Mutating a minibinder against a putative ribonuclease P subunit

The starting design is a 65-residue minibinder that lays two helices against a largely helical patch of its target, the putative ribonuclease P protein subunit p14 from Stichopus japonicus. All structures and outcomes here are computed predictions, untested by experiment.

Target sequence: MEGEFERIVLKSPQYHYMMVQLDLFGAKANFDSDLFKNLIMKALKGLHGDVGGSISVDIIRFEKKSLKSILRVPSIGLVKVWSALTLYSSHNDKPCHFKVSKVSPHLPSLSVNSRDFTSELLLEKV

Starting design: PPNLSPEERAREREKARVKREGDRERIGILHRYQVARESGDYAEAERLRALLLRKLAEVDAVLAQ

The two are predicted to dock like this:
Amino acid sequence: MEGEFERIVLKSPQYHYMMVQLDLFGAKANFDSDLFKNLIMKALKGLHGDVGGSISVDIIRFEKKSLKSILRVPSIGLVKVWSALTLYSSHNDKPCHFKVSKVSPHLPSLSVNSRDFTSELLLEKV
Amino acid sequence: PPNLSPEERAREREKARVKREGDRERIGILHRYQVARESGDYAEAERLRALLLRKLAEVDAVLAQ
């Protein structure tokens, strides 16, 4: 009963958004968004082969100092991306870990601080 | 139409159902893996990694038919 109601009401979203942070366990690295994207695609290709490499992953936001990011992924590929990131454990023979902290079909206020969100609200419709 | 017969539409619905159920299972395993790893339970994390890989392969095999 509940599952049938849910299918009737819910529409499958085209995209999901993932909040992801790369942890290098104290190692220093100068990552930019391009290198971060390449690491993601390496993880996808490593776990899923060419199917993983064909998944269109977009970096919506990237914070260089914290290595926090917001990714947009096709909903049909969400679990493959999530699995590849979660299981990825080393880069250039050094340990690393992607921590997936939130997954949502909406791009809610996922900003890294409330002032960025408040600034968007100051674009008031006055 | 989209160029799908009724039989083809039924096959696509079954693929979608299989994917939804497999997705739920794999997401559950992913959450348990992350908890095990963060708590330092590496034996459990390794078991969950192996389980996840097996489940990924099973769903891929079904959807490739």

The binder's first helix runs from the target's loop residue Ile76, across helical Val79, Trp82, Ser83, Thr86 and Leu87, to His97 on a strand. Its second helix also meets Leu87, and there the binder's Asp60 forms a salt bridge with the target's Lys80. Each variant is made from the current lead, the best design so far, and compared with it.

Q: The binder's Ile27, in the first helix, rests against the target's Val79 and Trp82. What happens with glutamine in place of Ile27?

A: The variant is far less likely to bind, by the model, which finds no reliable placement for it. A polar amide is probably a poor substitute for branched hydrocarbon against these nonpolar side chains.

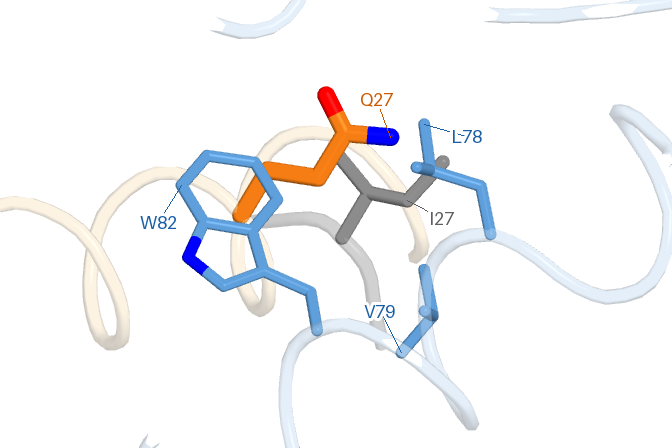
Glutamine in place of Ile27 near the target's Leu78, Val79 and Trp82, with the old side chain gray, the new one orange and target residues blue. Dashes in these pictures mark polar contacts in a single prediction; the description keeps to bonds found in a majority of the models.

Q: One turn earlier, the binder's Asp23 touches the target's Val79. How does glutamate in place of Asp23 fare?

A: It comes out behind in the prediction. Glutamate still meets Val79, but the binder's Lys19 no longer leans on the target's Ile76. The charge is unchanged, so the extra length may be what fits poorly.

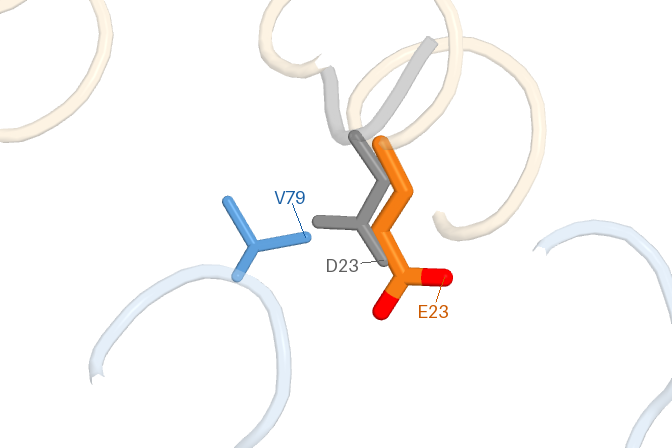
Glutamate in place of Asp23, with the target's Val79.

Q: The binder's Leu30, midway along the first helix, lies against the target's Trp82, Ser83 and Thr86. What about lysine in place of Leu30?

A: This is expected to be a much weaker binder, and no dependable pose emerges. The likely cost is burying a charge in the middle of the interface, away from water.

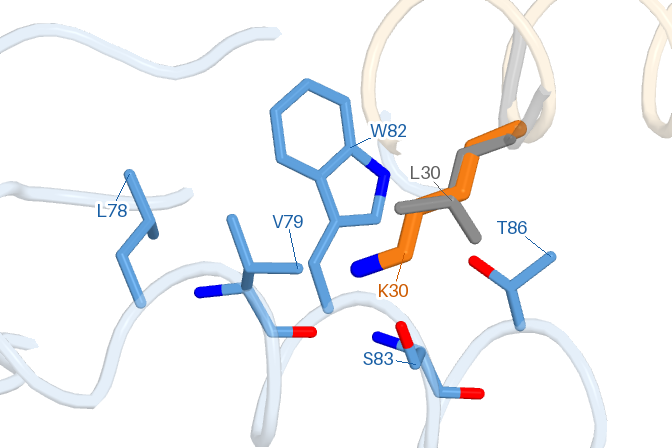
Lysine in place of Leu30, with the variant laid onto the earlier design's pose beside the target's Leu78, Val79, Trp82, Ser83 and Thr86.

Q: Back where the binder meets the target's Val79 and Trp82, what does lysine in place of Ile27 do?

A: The variant is predicted to bind more weakly. Lysine keeps both contacts, and the binder's Leu53 picks up the target's Leu87. Lysine's long hydrocarbon stem may partly stand in for isoleucine, which could explain why it suffers less than glutamine, but both results suggest a nonpolar site.

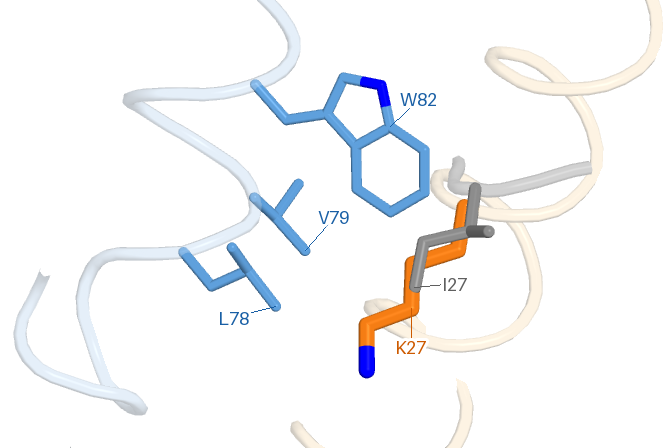
Lysine in place of Ile27, with the target's Leu78, Val79 and Trp82.

Q: The binder's Glu46, in the second helix, has no consistent contact with the target. Does alanine in place of Glu46 matter?

A: The prediction is about level, so the starting design remains the current lead. Alanine makes no lasting contact either, and the lost charge apparently matters little away from the interface.

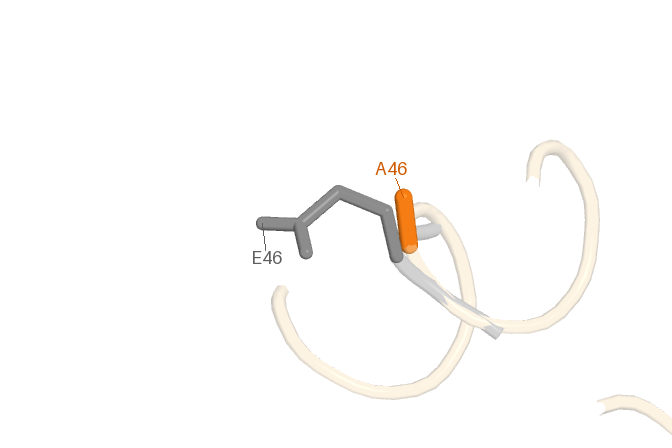
Alanine in place of Glu46, with the old binder laid onto the new pose and no target residue near enough to draw.

Q: The binder's Lys19, in the first helix, leans on the target's Ile76 and hydrogen-bonds to its backbone. What follows from serine in place of Lys19?

A: The model rates this variant less likely to bind. Serine keeps no regular hold on the target, and the pose shifts. It is probably too short to reach the loop and secure this end of the helix.

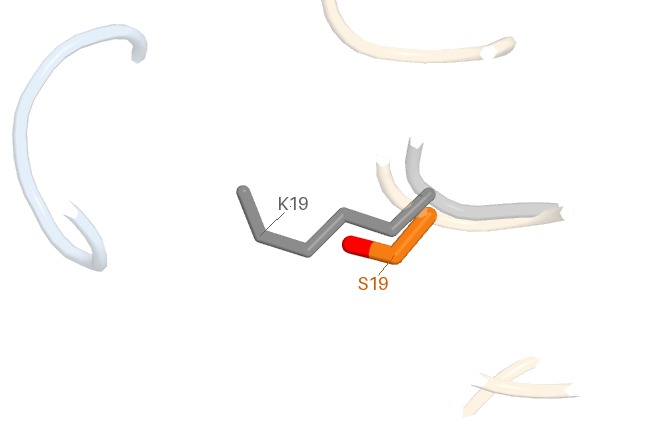
Serine in place of Lys19, with the old binder laid onto the new pose and no target residue near enough to draw.

Q: The binder's Leu56, in the second helix, only grazes the target's Leu47, His48 and Ser83. What comes of methionine in place of Leu56?

A: The variant is predicted to bind more tightly and becomes the current lead. Methionine settles against His48, plausibly because its longer, flexible chain spans a gap that leucine cannot. Elsewhere the binder's Gln34 and Glu38 gain contact with the target's Lys99 and His97 respectively, while Lys19 stops leaning on the target's Ile76.

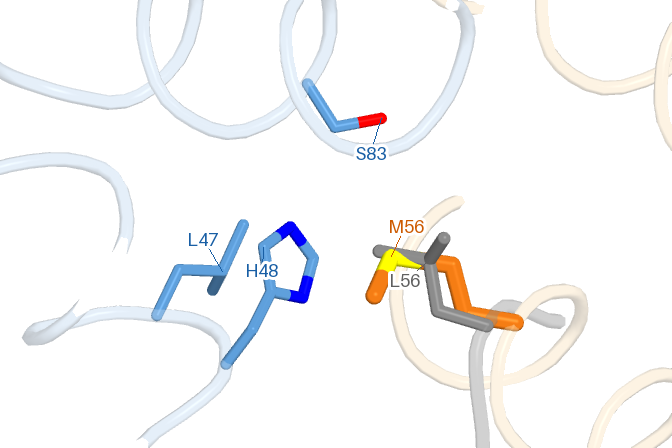
Methionine in place of Leu56, with the target's Leu47, His48 and Ser83.

Q: Also in the second helix, the binder's Arg49 lies along the target's Leu87. How does glutamate in place of Arg49 do?

A: It falls far behind in the prediction, with no trustworthy pose. Arginine offers a long stem to cover leucine and, in the starting design, a hydrogen bond to Leu87's backbone. Glutamate is shorter, oppositely charged and unable to donate such a bond, and any of these differences could matter.

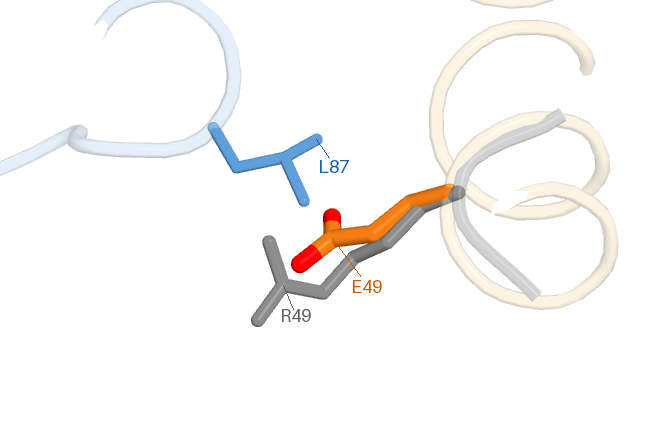
Glutamate in place of Arg49, with the variant laid onto the earlier design's pose beside the target's Leu87.

Q: The binder's Asp23 still sits against the target's Val79. What happens with threonine in place of Asp23?

A: A much weaker binder is expected. Threonine also touches Val79, so the contacts do not explain the drop. Together with the glutamate result, it suggests that aspartate's particular combination of size and charge suits this spot.

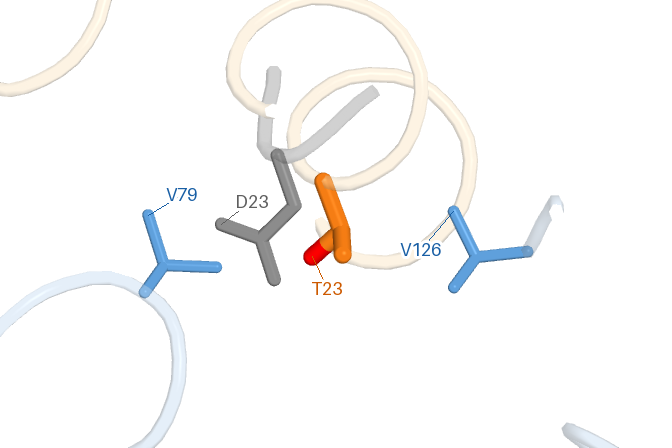
Threonine in place of Asp23, with the target's Val79 and Val126.

Q: The binder's Arg26, in the first helix, is another neighbor of the target's Val79. What about methionine in place of Arg26?

A: This variant comes out ahead in the prediction and takes over as the current lead, retaining Met56. Methionine keeps the Val79 contact, probably covering that nonpolar side chain without the cost of a nearby charge. The binder's Lys19 regains its contact and backbone hydrogen bond with the target's Ile76, and Met56 reaches the target's Ser83. Farther along, the binder's Gln34 loosens from the target's Lys99, and Arg37 and Glu38 lose hydrogen bonds to the target's Cys96 backbone and His97 respectively.

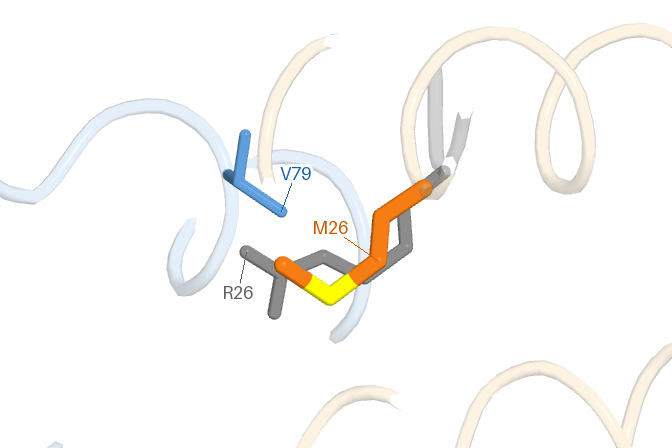
Methionine in place of Arg26, with the target's Val79.

Q: Returning to the binder's contact with the target's Trp82, Ser83 and Thr86, what does isoleucine in place of Leu30 do?

A: Predicted binding is essentially unchanged, and leucine stays. Isoleucine meets the same target residues. Set beside lysine, this suggests that nonpolar bulk matters more here than exact branching.

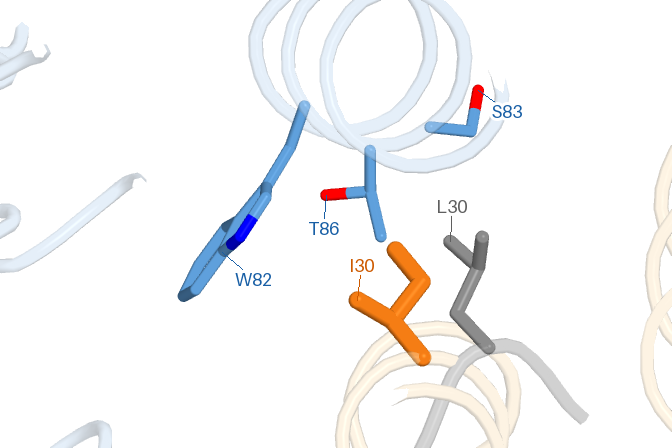
Isoleucine in place of Leu30, with the target's Trp82, Ser83 and Thr86.

Q: The binder's Gln34, late in the first helix, now just brushes the target's Thr86, His97 and Lys99. How does asparagine in place of Gln34 fare?

A: It is expected to be a stronger binder, and it joins both methionines in the current lead. Asparagine only skims Thr86 and His97, and the binder's Met56 loses its contact with the target's Ser83. A shorter amide may be easier to accommodate, but the contacts offer no clear explanation.

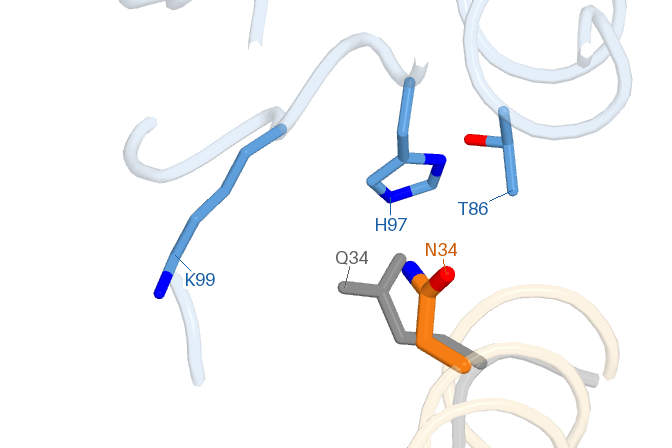
Asparagine in place of Gln34, with the target's Thr86, His97 and Lys99.

Q: The binder's Leu53, in the second helix, rests on the target's Leu47. What follows from glutamate in place of Leu53?

A: The variant is predicted to bind more weakly. Glutamate makes only glancing contact with the target's Leu47 and Leu87, presumably because a carboxylate prefers water to these greasy side chains.

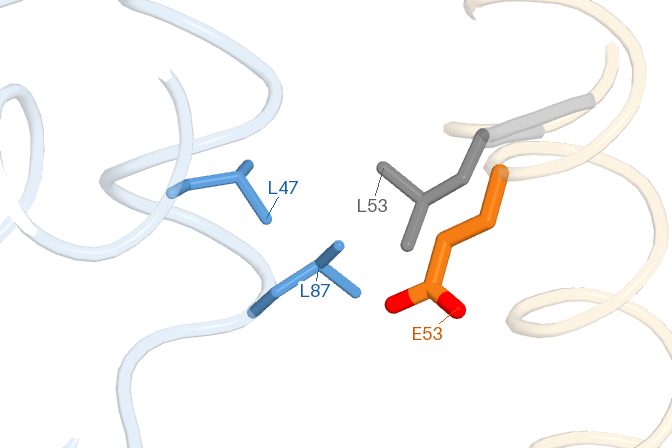
Glutamate in place of Leu53, with the target's Leu47 and Leu87.

Q: Near the end of the first helix, the binder's Arg37 lies against the target's His97. What comes of phenylalanine in place of Arg37?

A: By the model, it is less likely to bind. The ring still meets His97, while the binder's His31 gains contact with the target's Trp82 and Glu38 forms a salt bridge with the target's Lys99. More contacts need not mean a better design, and this edge may prefer a flexible, polar side chain.

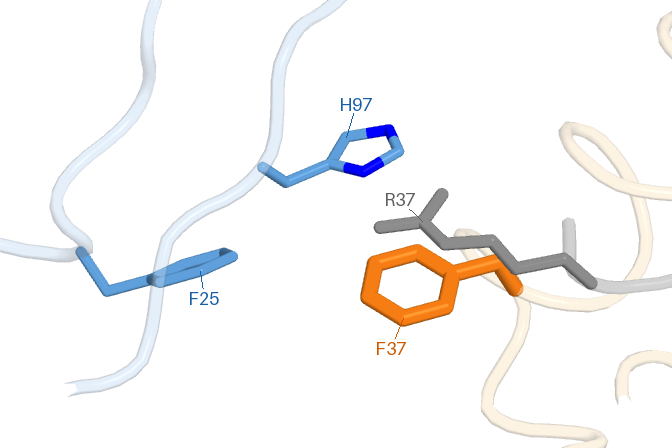
Phenylalanine in place of Arg37, with the target's Phe25 and His97.

Q: Next door, the binder's Glu38 has no persistent target contact in the current lead. Does glycine in place of Glu38 change anything?

A: The two designs roughly tie in the prediction, so glutamate is kept. Glycine also stays out of contact, though the binder's Met56 now touches the target's Lys80. Glycine can destabilize helices, but may be tolerated this near the end of one.

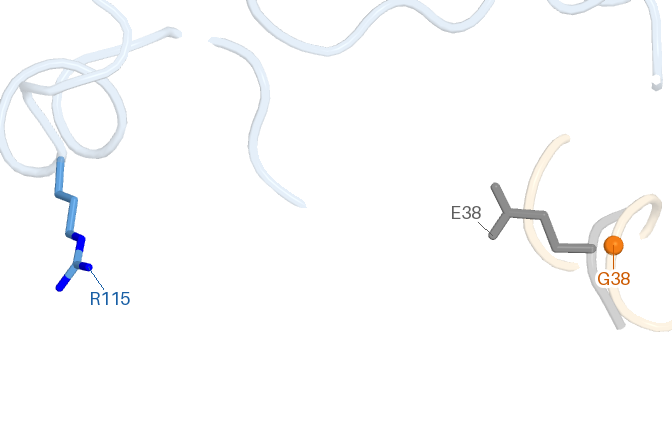
Glycine in place of Glu38, with the target's Arg115.

Q: The binder's His31, in the first helix, touched the target's Trp82 at the start but now has no regular partner. What about lysine in place of His31?

A: The prediction hardly moves, and the mutation is not carried forward. Lysine reaches Val126, the target's last residue, but a contact with a possibly mobile chain end may be worth little.

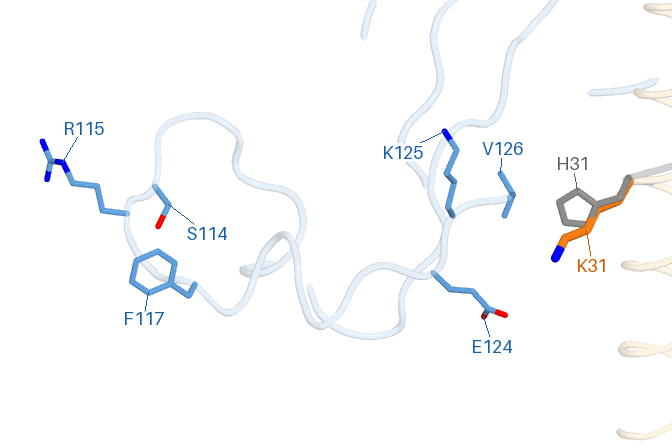
Lysine in place of His31, with the target's Ser114, Arg115, Phe117, Glu124, Lys125 and Val126.

The best design overall carries methionine in place of Arg26, asparagine in place of Gln34 and methionine in place of Leu56. It comes out far ahead of the starting design in the prediction, and its interface is modelled with confidence.

Final design: PPNLSPEERAREREKARVKREGDREMIGILHRYNVARESGDYAEAERLRALLLRKMAEVDAVLAQ

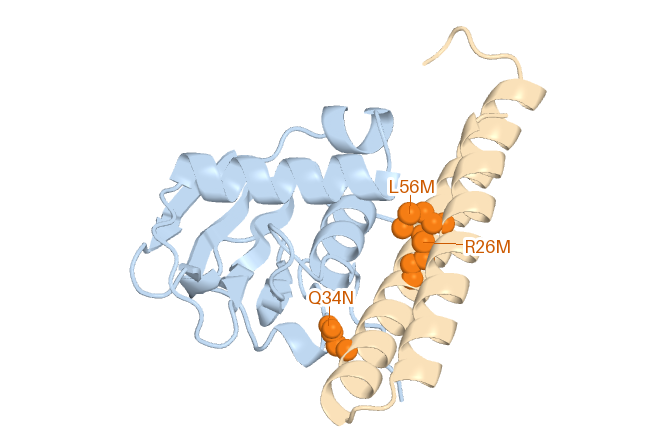
The whole final complex, with the target pale blue, the binder pale orange and the side chains that differ from the start as orange spheres.

So what does this target want? The predictions favor a nonpolar center, with the binder's Met26 on the target's Val79, Ile27 on Val79 and Trp82, and leucine or isoleucine at position 30 against Trp82, Ser83 and Thr86. On the second helix they favor Leu53 against the target's Leu47 and the reach of Met56 toward His48.

Around that center, they favor long basic side chains, with the binder's Lys19 at the target's Ile76, Arg37 at His97 and Arg49 at Leu87, along with aspartate at binder position 23 and asparagine at 34. The binder's Tyr33, against the target's Thr86 and Leu87, and Asp60, paired with Lys80, also belong to the interface but are not varied here. Binder positions 31, 38 and 46 tolerate the substitutions tried.

The predictions argue against polar or charged side chains at binder positions 27, 30 and 53, as well as glutamate at 49, glutamate or threonine at 23, serine at 19 and phenylalanine at 37.